The antibody Fv studied here covers a surface of a Streptomyces anti-sigma factor antagonist made mostly of loops, together with parts of neighbouring helices and strands.

Target sequence: MTTHEGVPVVRLHGDLDEENVHDLDRLLAAAAAEGSTRTVVDLSRAHFVDSSVLHALLDAHAAHERAGAVLVLAGPLHVPVRRLFEVTGTAPAFRMADSLEAAITW

Starting design: VH: QVELVQSGAEVKKPGESLKISCKGSGYSFTSYAVGWVRQAPGKGLEWMGEIEPFISDPEYSPSFQGQVTISADKSISTAYLQWSSLKASDTAMYYCARTGEEGTAYLYWGQGTLVTVSS VL: DIALTQPASVSGSPGQSITISCTGTSSDVRRYYGDSWYQQHPGKAPKLMIYEVSERPSGVSNRFSGSKSGNTASLTISGLQAEDEADYYCSSEVSSPLTIVFGGGTKLTVL

Predicted complex (target, then binder):
């Protein structure tokens, strides 16, 4: 996780599954607790997202909302990842930006 | 009307430094990654790396890590590829390229910069 | 050790269909993502023809199509034309390590 002008940015790559979810949960919980108004998760280099990671992202979304903050997912997405959000019906639950810049400046 | 315009051809000697440029126009420069691709004479394409200009975050191919520096100056919408000490094997055409709106593929390409390194 | 293998050359006659293959050398088929194809005429920059396996950029003829089976991506050019004569490169984003790779290229000759 890095910070750009006060905005925490978590950049993810490759297959995102059960092996990554613990570290992801920890980073997103820390970001939510910092009092930042915005956290960005960059998914542009994610190749695959499984149900455990999707659940972690939904939990982080809810945690940010409770803290009066927002979680923004940044694309552009690889097609399989975009399809995951579409076929699970979860895309409307998230704030999704078309670029890292658009997410950071939400 | 997206356009990437690269700096002109270079003729250098081994051991010299070099910095070549890629200026983007017709789009928000900071919204897209810019990559660098090498093509040695008569050879195929090789990915060298890319940069996210908004956060100045370069990524390198393992084959080029530590051999080149990729950077950007977002105030003038320009990406750079730089060597501290050129080798004869660096003789190649160098392209910059911008990602599209989906995935990691390079949709827009510069015209290329020919770098010739010879004694 | 992560590479993409293409045939060195392929040929066809005007009006025919041809297919260029691109096979990942890793046995783990899940390592290759976002497969794309680039056309390069002599002295010119590459041009994106296919991305994300089968998507065409705006302005690319529907004579160009892409597909993938296992770790082999394919570019098919139907209704072959003289101007299709060029070098063709496949590309993927690969995992472990995360990087972008190009195939060695295929020279298409139109007879």
């Amino acid at each position: 996780m890095t910070t750009h002008e006060g905005v925490p940015v978590v950049r993810l790559h490759g297959d995102l599954d059960e092996e990554n979810v613990h570290d992801l949960d920890r980073l997103l919980a820390a970001a939510a607790a910092e009092g930042s108004t915005r956290t960005v998760v960059d998914l542009s280099r994610a190749h695959f997202v499984d149900s455990s990671v999707l659940h972690a992202l939904l939990d982080a979304h809810a945690a940010h909302e409770r803290a009066g903050a927002v979680l923004v997912l940044a694309g552009p997405l690889h097609v399989p990842v975009r399809r995951l959000f579409e076929v699970t019906g979860t895309a409307p639950a998230f704030r999704m930006a078309d670029s890292l810049e658009a997410a950071i400046t939400w | 009307q997206v356009e990437l315009v690269q700096s002109g051809a270079e003729v250098k000697k081994p051991g010299e430094s070099l910095k070549i440029s890629c200026k983007g126009s017709g789009y928000s420069f900071t919204s897209y990654a810019v990559g660098w691709v090498r093509q040695a004479p008569g050879k195929g394409l090789e990915w060298m790396g890319e940069i996210e200009p908004f956060i100045s975050d370069p990524e390198y191919s393992p084959s080029f890590q530590g051999q080149v520096t990729i950077s950007a100056d977002k105030s003038i919408s320009t990406a750079y590829l730089q060597w501290s000490s050129l080798k004869a094997s660096d003789t190649a055409m160098y392209y910059c390229a911008r990602t599209g709106e989906e995935g990691t593929a390079y949709l827009y390409w510069g015209q290329g910069t020919l770098v010739t390194v010879s004694s | 050790d992560i590479a993409l293998t293409q045939p060195a050359s392929v040929s066809g006659s005007p009006g025919q269909s041809i297919t260029i293959s691109c096979t990942g050398t890793s046995s783990d088929v899940r390592r290759y993502y976002g497969d794309s194809w680039y056309q390069q005429h002599p002295g010119k920059a590459p041009k994106l023809m296919i991305y994300e396996v089968s998507e065409r950029p705006s302005g690319v003829s529907n004579r160009f199509s892409g597909s993938k089976s296992g770790n082999t991506a394919s570019l098919t050019i139907s209704g072959l034309q003289a101007e299709d004569e060029a070098d063709y490169y496949c590309s993927s984003e690969v995992s472990s390590p995360l990087t972008i790779v190009f195939g060695g290229g295929t020279k298409l000759t139109v007879l």

Numbering is sequential along each chain, and residues without a heavy-chain or light-chain label belong to the target. All structures and binding outcomes are computed predictions, not laboratory measurements.

## Variant 1

What happens with heavy-chain Tyr32 to His and light-chain Glu93 to Asp?

The variant ranks better and becomes the current lead. Light-chain Asp93 keeps the hydrogen bonds to target His47 and His78, adds packing against Arg45 and His78, and forms a salt bridge with Arg45 as heavy-chain Glu50 loses its own. Heavy-chain position 32 makes no steady contact either way. The shorter acid plausibly fits better, though neither substitution is tested alone.

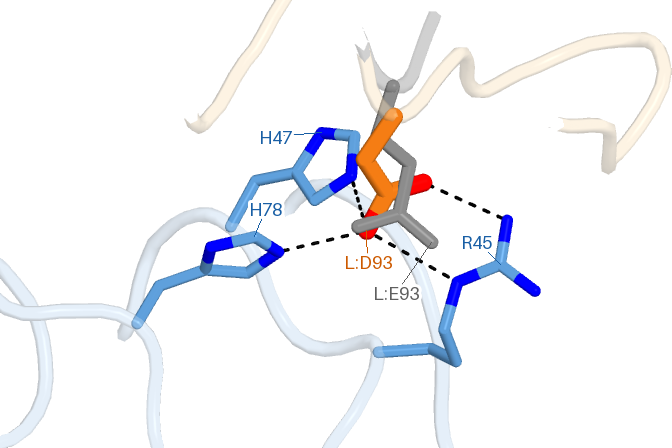
Light-chain Glu93 to Asp, old side chain gray and new orange, with target Arg45, His47 and His78 in blue. Dashes in these pictures mark polar contacts in a single prediction; a bond that most other predictions lack is treated as absent in the text.

## Variant 2

How do heavy-chain Glu101 to Phe and Thr104 to Val fare with light-chain Glu52 to Ser and Asp93 to His?

Predicted affinity decreases sharply. The variant cannot be placed reliably, so its contacts are unknown. Both light-chain acids previously hydrogen-bonded to target His78, and removing them may contribute.

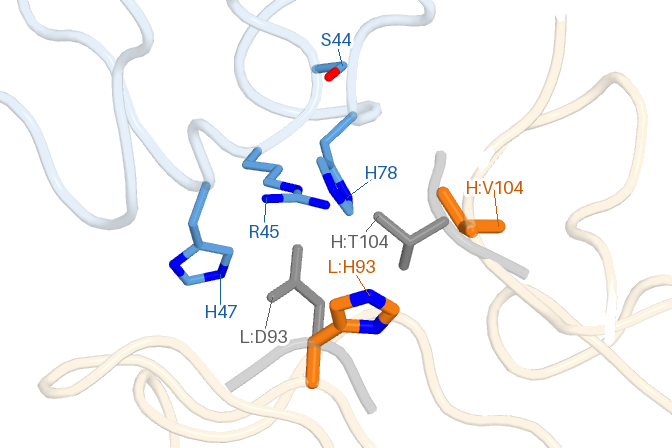
Light-chain Asp93 to His and heavy-chain Thr104 to Val, with target Ser44, Arg45, His47 and His78.

## Variant 3

What follows from heavy-chain Glu102 to Ser, Gly103 to Pro and Ala105 to Ser, plus light-chain Leu98 to Pro?

Computed binding goes up, and all four substitutions join the current lead. Heavy-chain Pro103 trades glycine's backbone hydrogen bond to target Leu77 for packing against Ser44, Pro76, Leu77 and His78. Heavy-chain position 102 loses its Arg82 salt bridge, and light-chain Pro98 retains His13 but leaves Arg45. Added packing and stiffer loops may outweigh these losses.

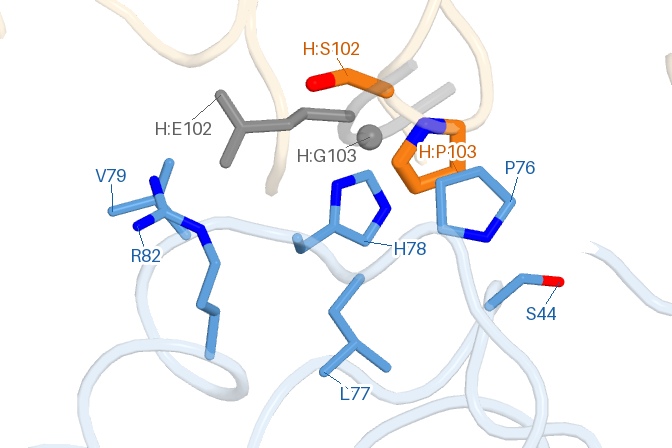
Heavy-chain Gly103 to Pro and Glu102 to Ser, near target Ser44, Pro76, Leu77, His78 and Arg82.

## Variant 4

Where does a variant with heavy-chain Phe54 to Tyr, Ile55 to Asp and Pro103 to Tyr, plus light-chain Asp93 to Arg, rank?

It ranks far worse, with no dependable binding geometry. Plausible causes include a positive charge facing target Arg45 and an acid replacing the isoleucine that rested against target Leu100.

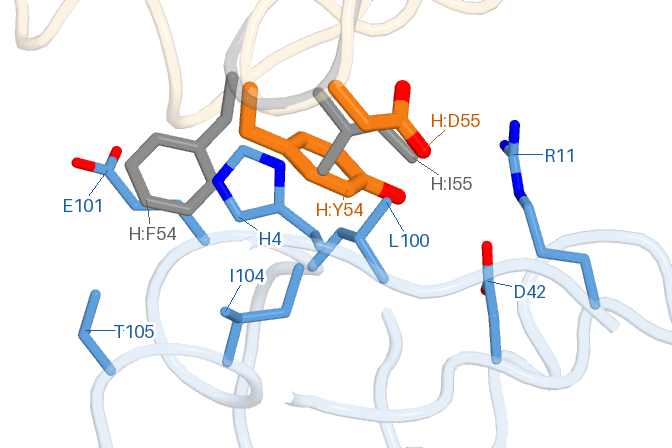
Heavy-chain Phe54 to Tyr and Ile55 to Asp, laid onto the earlier design's pose, near target His4, Arg11, Leu100 and Ile104.

## Variant 5

What do heavy-chain Val34 to Ile and light-chain Pro97 to Lys do?

Computed binding goes down steeply. Neither position contacts the target steadily, before or after. Yet target Arg45 loses its contacts with light-chain Asp93 and heavy-chain Thr104 and pairs with heavy-chain Glu50, suggesting an indirect effect on loop shape.

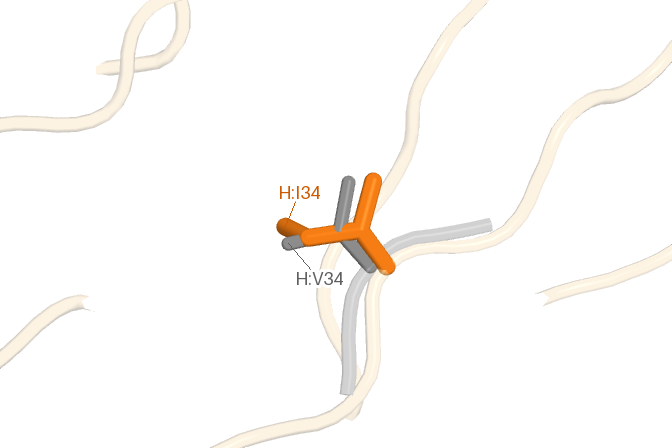
Heavy-chain Val34 to Ile, with no target residue close enough to draw.

## Variant 6

What if light-chain Pro97 to Lys comes with heavy-chain Ser56 to Asp instead?

This also ranks far worse. Neither site has a steady target partner in either form, but light-chain Asp93 stops packing against Arg45, and light-chain Pro98 leaves His13. The shared proline substitution is the natural suspect, although it is not isolated.

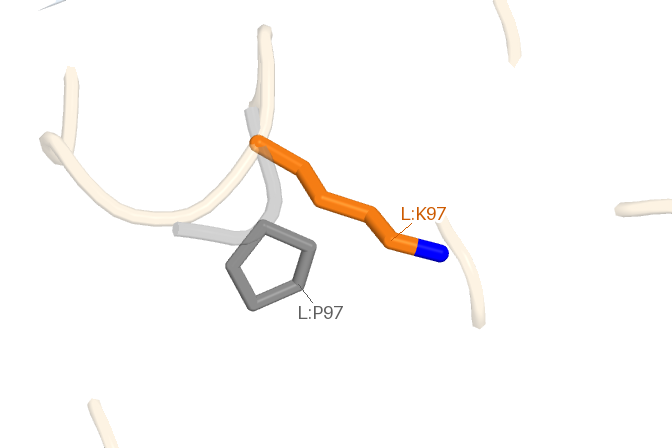
Light-chain Pro97 to Lys, with no target residue close enough to draw.

## Variant 7

How does the current lead respond to heavy-chain Phe54 to Asn and light-chain Tyr33 to Ser?

Predicted affinity decreases greatly. The phenylalanine lay against target His4, Glu101, Ile104 and Thr105, whereas asparagine makes only a backbone hydrogen bond to His4. The serine contacts Val79 in place of tyrosine's His47 and Pro80. Small polar groups probably cannot replace these broad aromatic surfaces.

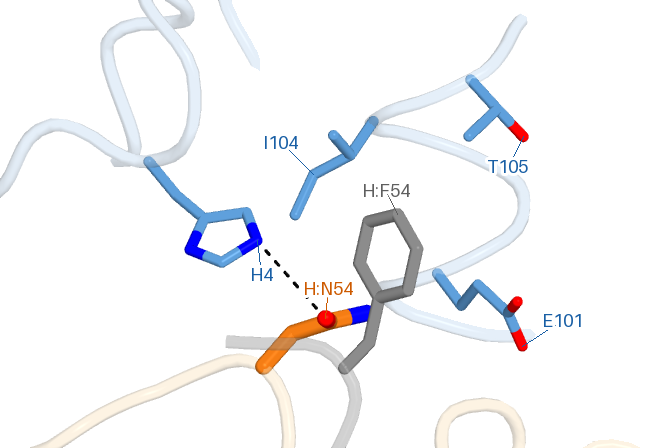
Heavy-chain Phe54 to Asn, with target His4, Glu101, Ile104 and Thr105.

## Variant 8

What is the effect of heavy-chain Pro103 to Lys with light-chain Pro98 to Leu?

The variant ranks far worse. Lysine hydrogen-bonds to target Ser44 and Arg45 but abandons Pro76, Leu77 and His78, while leucine regains contact with Arg45. The new bonds seem a poor exchange for proline's packing, especially with a positive charge beside arginine.

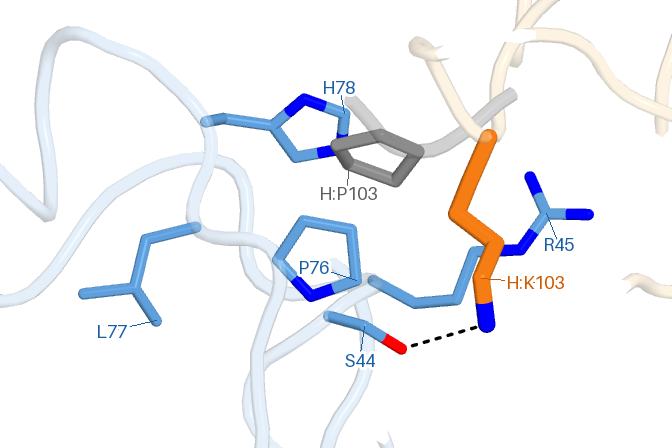
Heavy-chain Pro103 to Lys, with target Ser44, Arg45, Pro76, Leu77 and His78.

## Variant 9

And light-chain Asp93 to Ser together with light-chain Pro98 to Leu?

Computed binding goes down a long way. Serine keeps a hydrogen bond to target His47 but loses the Arg45 salt bridge and the His78 contacts. Leucine rests against Arg45 rather than His13. Losing the aspartate's network is a likely contributor.

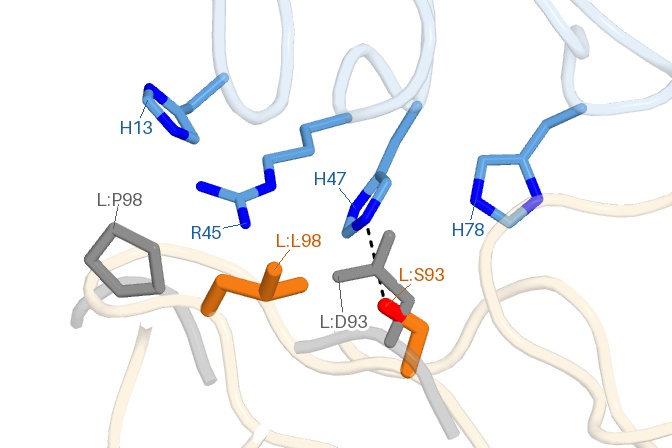
Light-chain Asp93 to Ser and Pro98 to Leu, with target His13, Arg45, His47 and His78.

## Variant 10

What comes of heavy-chain Asp57 to Glu and Glu59 to Pro, with light-chain Gly34 to Gln and Ile100 to Trp?

Predicted affinity decreases. Heavy-chain positions 57 and 59 lose their salt bridges to target Arg11 and Arg45 respectively, and the light-chain sites lose glancing contacts. Heavy-chain Glu52 picks up Arg11, apparently without making up the difference.

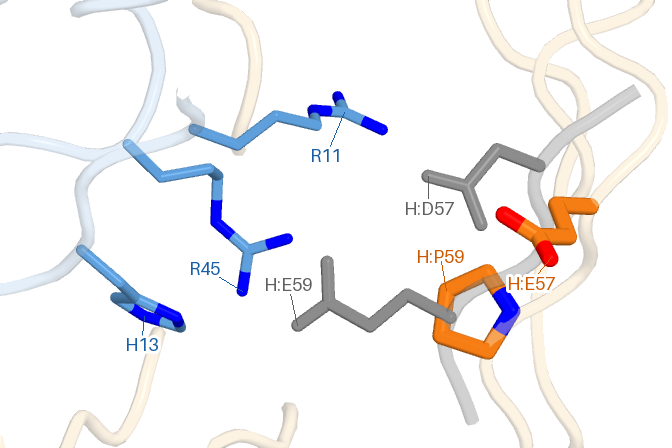
Heavy-chain Glu59 to Pro and Asp57 to Glu, with target Arg11, His13 and Arg45.

## Variant 11

How does heavy-chain Phe54 to Leu fare alongside light-chain Thr99 to Ser?

The pair ranks worse. Leucine preserves packing against target His4, Glu101 and Ile104 and adds a backbone hydrogen bond to His4, but misses Thr105. Serine, like threonine, only grazes Arg45. A smaller hydrophobic group may be just a partial stand-in for the ring.

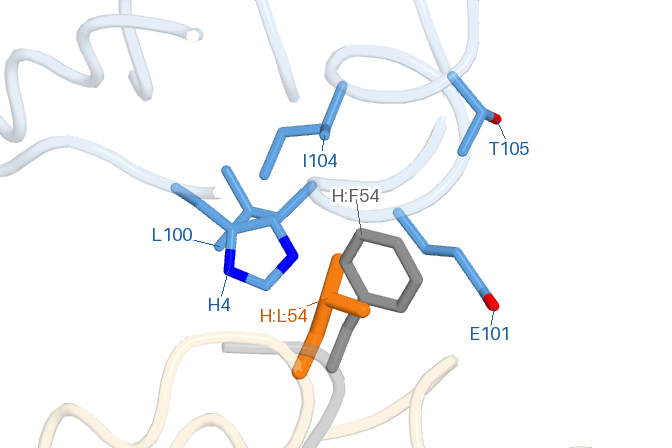
Heavy-chain Phe54 to Leu, with target His4, Leu100, Glu101, Ile104 and Thr105.

## Variant 12

What about heavy-chain Phe54 to Gln, Glu59 to Thr and Pro103 to Thr, plus light-chain Tyr33 to His?

Predicted affinity decreases markedly, and the antibody's placement becomes uncertain. The substitutions remove an acid paired with target Arg45 and alter side chains that packed around Ile104, Pro76 and His47, so no single cause stands out.

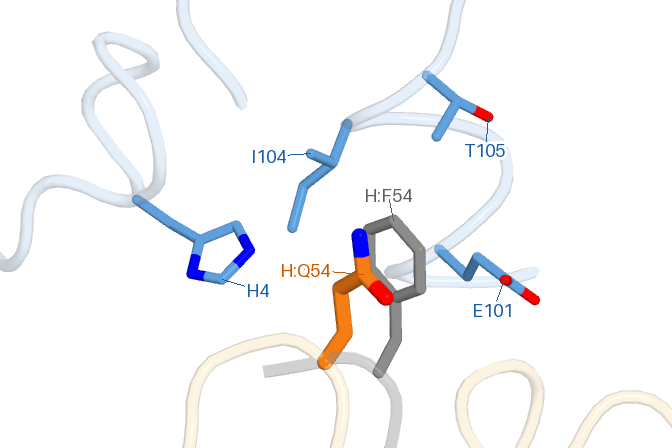
Heavy-chain Phe54 to Gln, with target His4, Glu101, Ile104 and Thr105.

## Variant 13

What results from heavy-chain Ile55 to Val with light-chain Arg30 to Gln, Arg31 to Gln and Glu52 to Arg?

The variant ranks far worse and yields no trustworthy complex. In the current lead, light-chain Arg30 pairs with target Asp15, and light-chain Glu52 hydrogen-bonds to His78 and the Val79 backbone. Removing one charge and reversing the other could disrupt both sites.

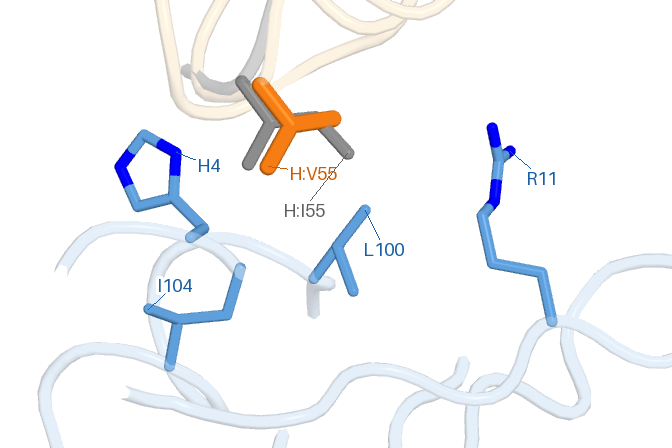
Heavy-chain Ile55 to Val, with target His4, Arg11, Leu100 and Ile104.

## Variant 14

Which way do heavy-chain Asp57 to Glu and light-chain Asp93 to Trp move the prediction?

Computed binding goes down sharply, and the new contacts cannot be established. The original aspartates formed salt bridges with target Arg11 and Arg45. Tryptophan lacks the charge and may be too bulky beside His47 and His78.

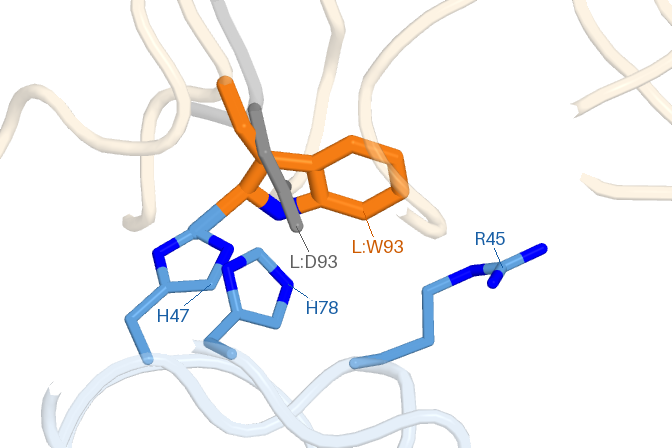
Light-chain Asp93 to Trp, with target Arg45, His47 and His78.

## Variant 15

How do heavy-chain Phe54 to Tyr, Ser102 to Ile and Pro103 to Tyr perform with light-chain Asp93 to Tyr?

Together they rank far worse. Heavy-chain Tyr54 gains a hydrogen bond to target Glu5 but loses Thr105, and heavy-chain Tyr103 merely brushes Pro76. Light-chain Tyr93 lies against His47 and His78 without the former hydrogen bonds or Arg45 salt bridge. These losses probably dominate.

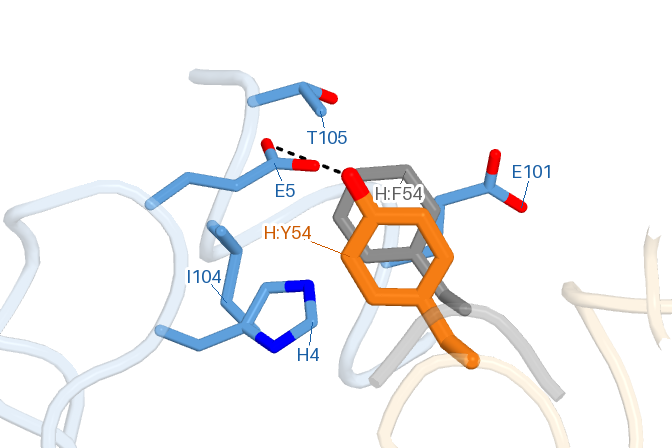
Heavy-chain Phe54 to Tyr, with target His4, Glu5, Glu101, Ile104 and Thr105.

## Variant 16

What happens with heavy-chain Ile55 to Leu and light-chain Asp93 to Glu?

Predicted affinity decreases greatly. Leucine adds contact with target Ile104. Glutamate keeps the salt bridge and hydrogen bonds but no longer packs against Arg45 or His78. Side-chain length may matter, though these modest contact changes do not fully explain so large a drop.

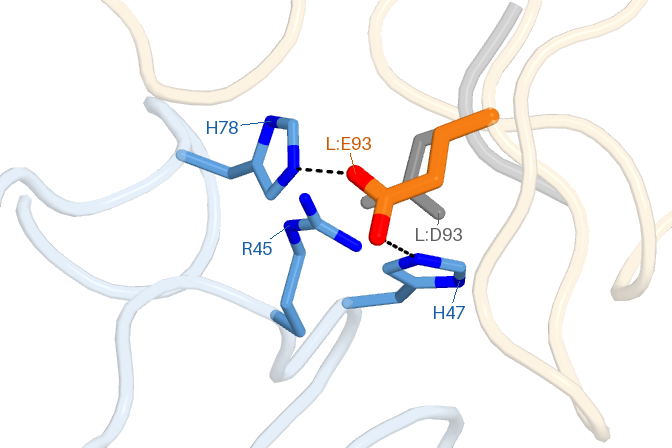
Light-chain Asp93 to Glu, with target Arg45, His47 and His78.

## What this target wants

The best design is variant 3, which ranks far better than the start. It carries heavy-chain Tyr32 to His, Glu102 to Ser, Gly103 to Pro and Ala105 to Ser, with light-chain Glu93 to Asp and Leu98 to Pro.

Final design: VH: QVELVQSGAEVKKPGESLKISCKGSGYSFTSHAVGWVRQAPGKGLEWMGEIEPFISDPEYSPSFQGQVTISADKSISTAYLQWSSLKASDTAMYYCARTGESPTSYLYWGQGTLVTVSS VL: DIALTQPASVSGSPGQSITISCTGTSSDVRRYYGDSWYQQHPGKAPKLMIYEVSERPSGVSNRFSGSKSGNTASLTISGLQAEDEADYYCSSDVSSPPTIVFGGGTKLTVL

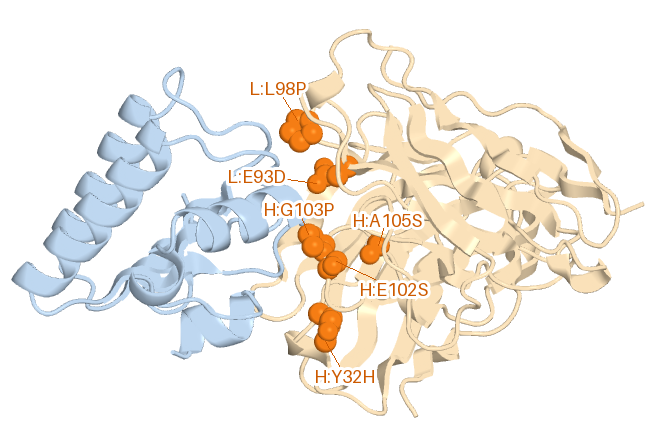
The whole final complex, target pale blue and binder pale orange, with side chains that differ from the start as orange spheres.

Because substitutions come in groups, preferences at single positions are inferences. The predictions favor a short acid at light-chain position 93, meeting target Arg45, His47 and His78, and a compact proline at heavy-chain position 103, against Ser44 and Pro76 to His78. They also favor hydrophobic heavy-chain Phe54 and Ile55 over target His4 and the helix bearing Leu100 and Ile104.

Around this core, the favored design matches charges: heavy-chain Asp57 and Glu59 face target Arg11 and Arg45, and light-chain Arg30 faces target Asp15. Light-chain Glu52 hydrogen-bonds to target His78 and Val79, while aromatic light-chain Tyr33 covers His47 and Pro80.

The predictions argue against positive charges near target Arg45 or His78, smaller or more polar groups at heavy-chain position 54, and bulky replacements for heavy-chain Pro103 or light-chain Asp93. They also favor keeping light-chain Pro97, which may shape its loop without steadily touching the target.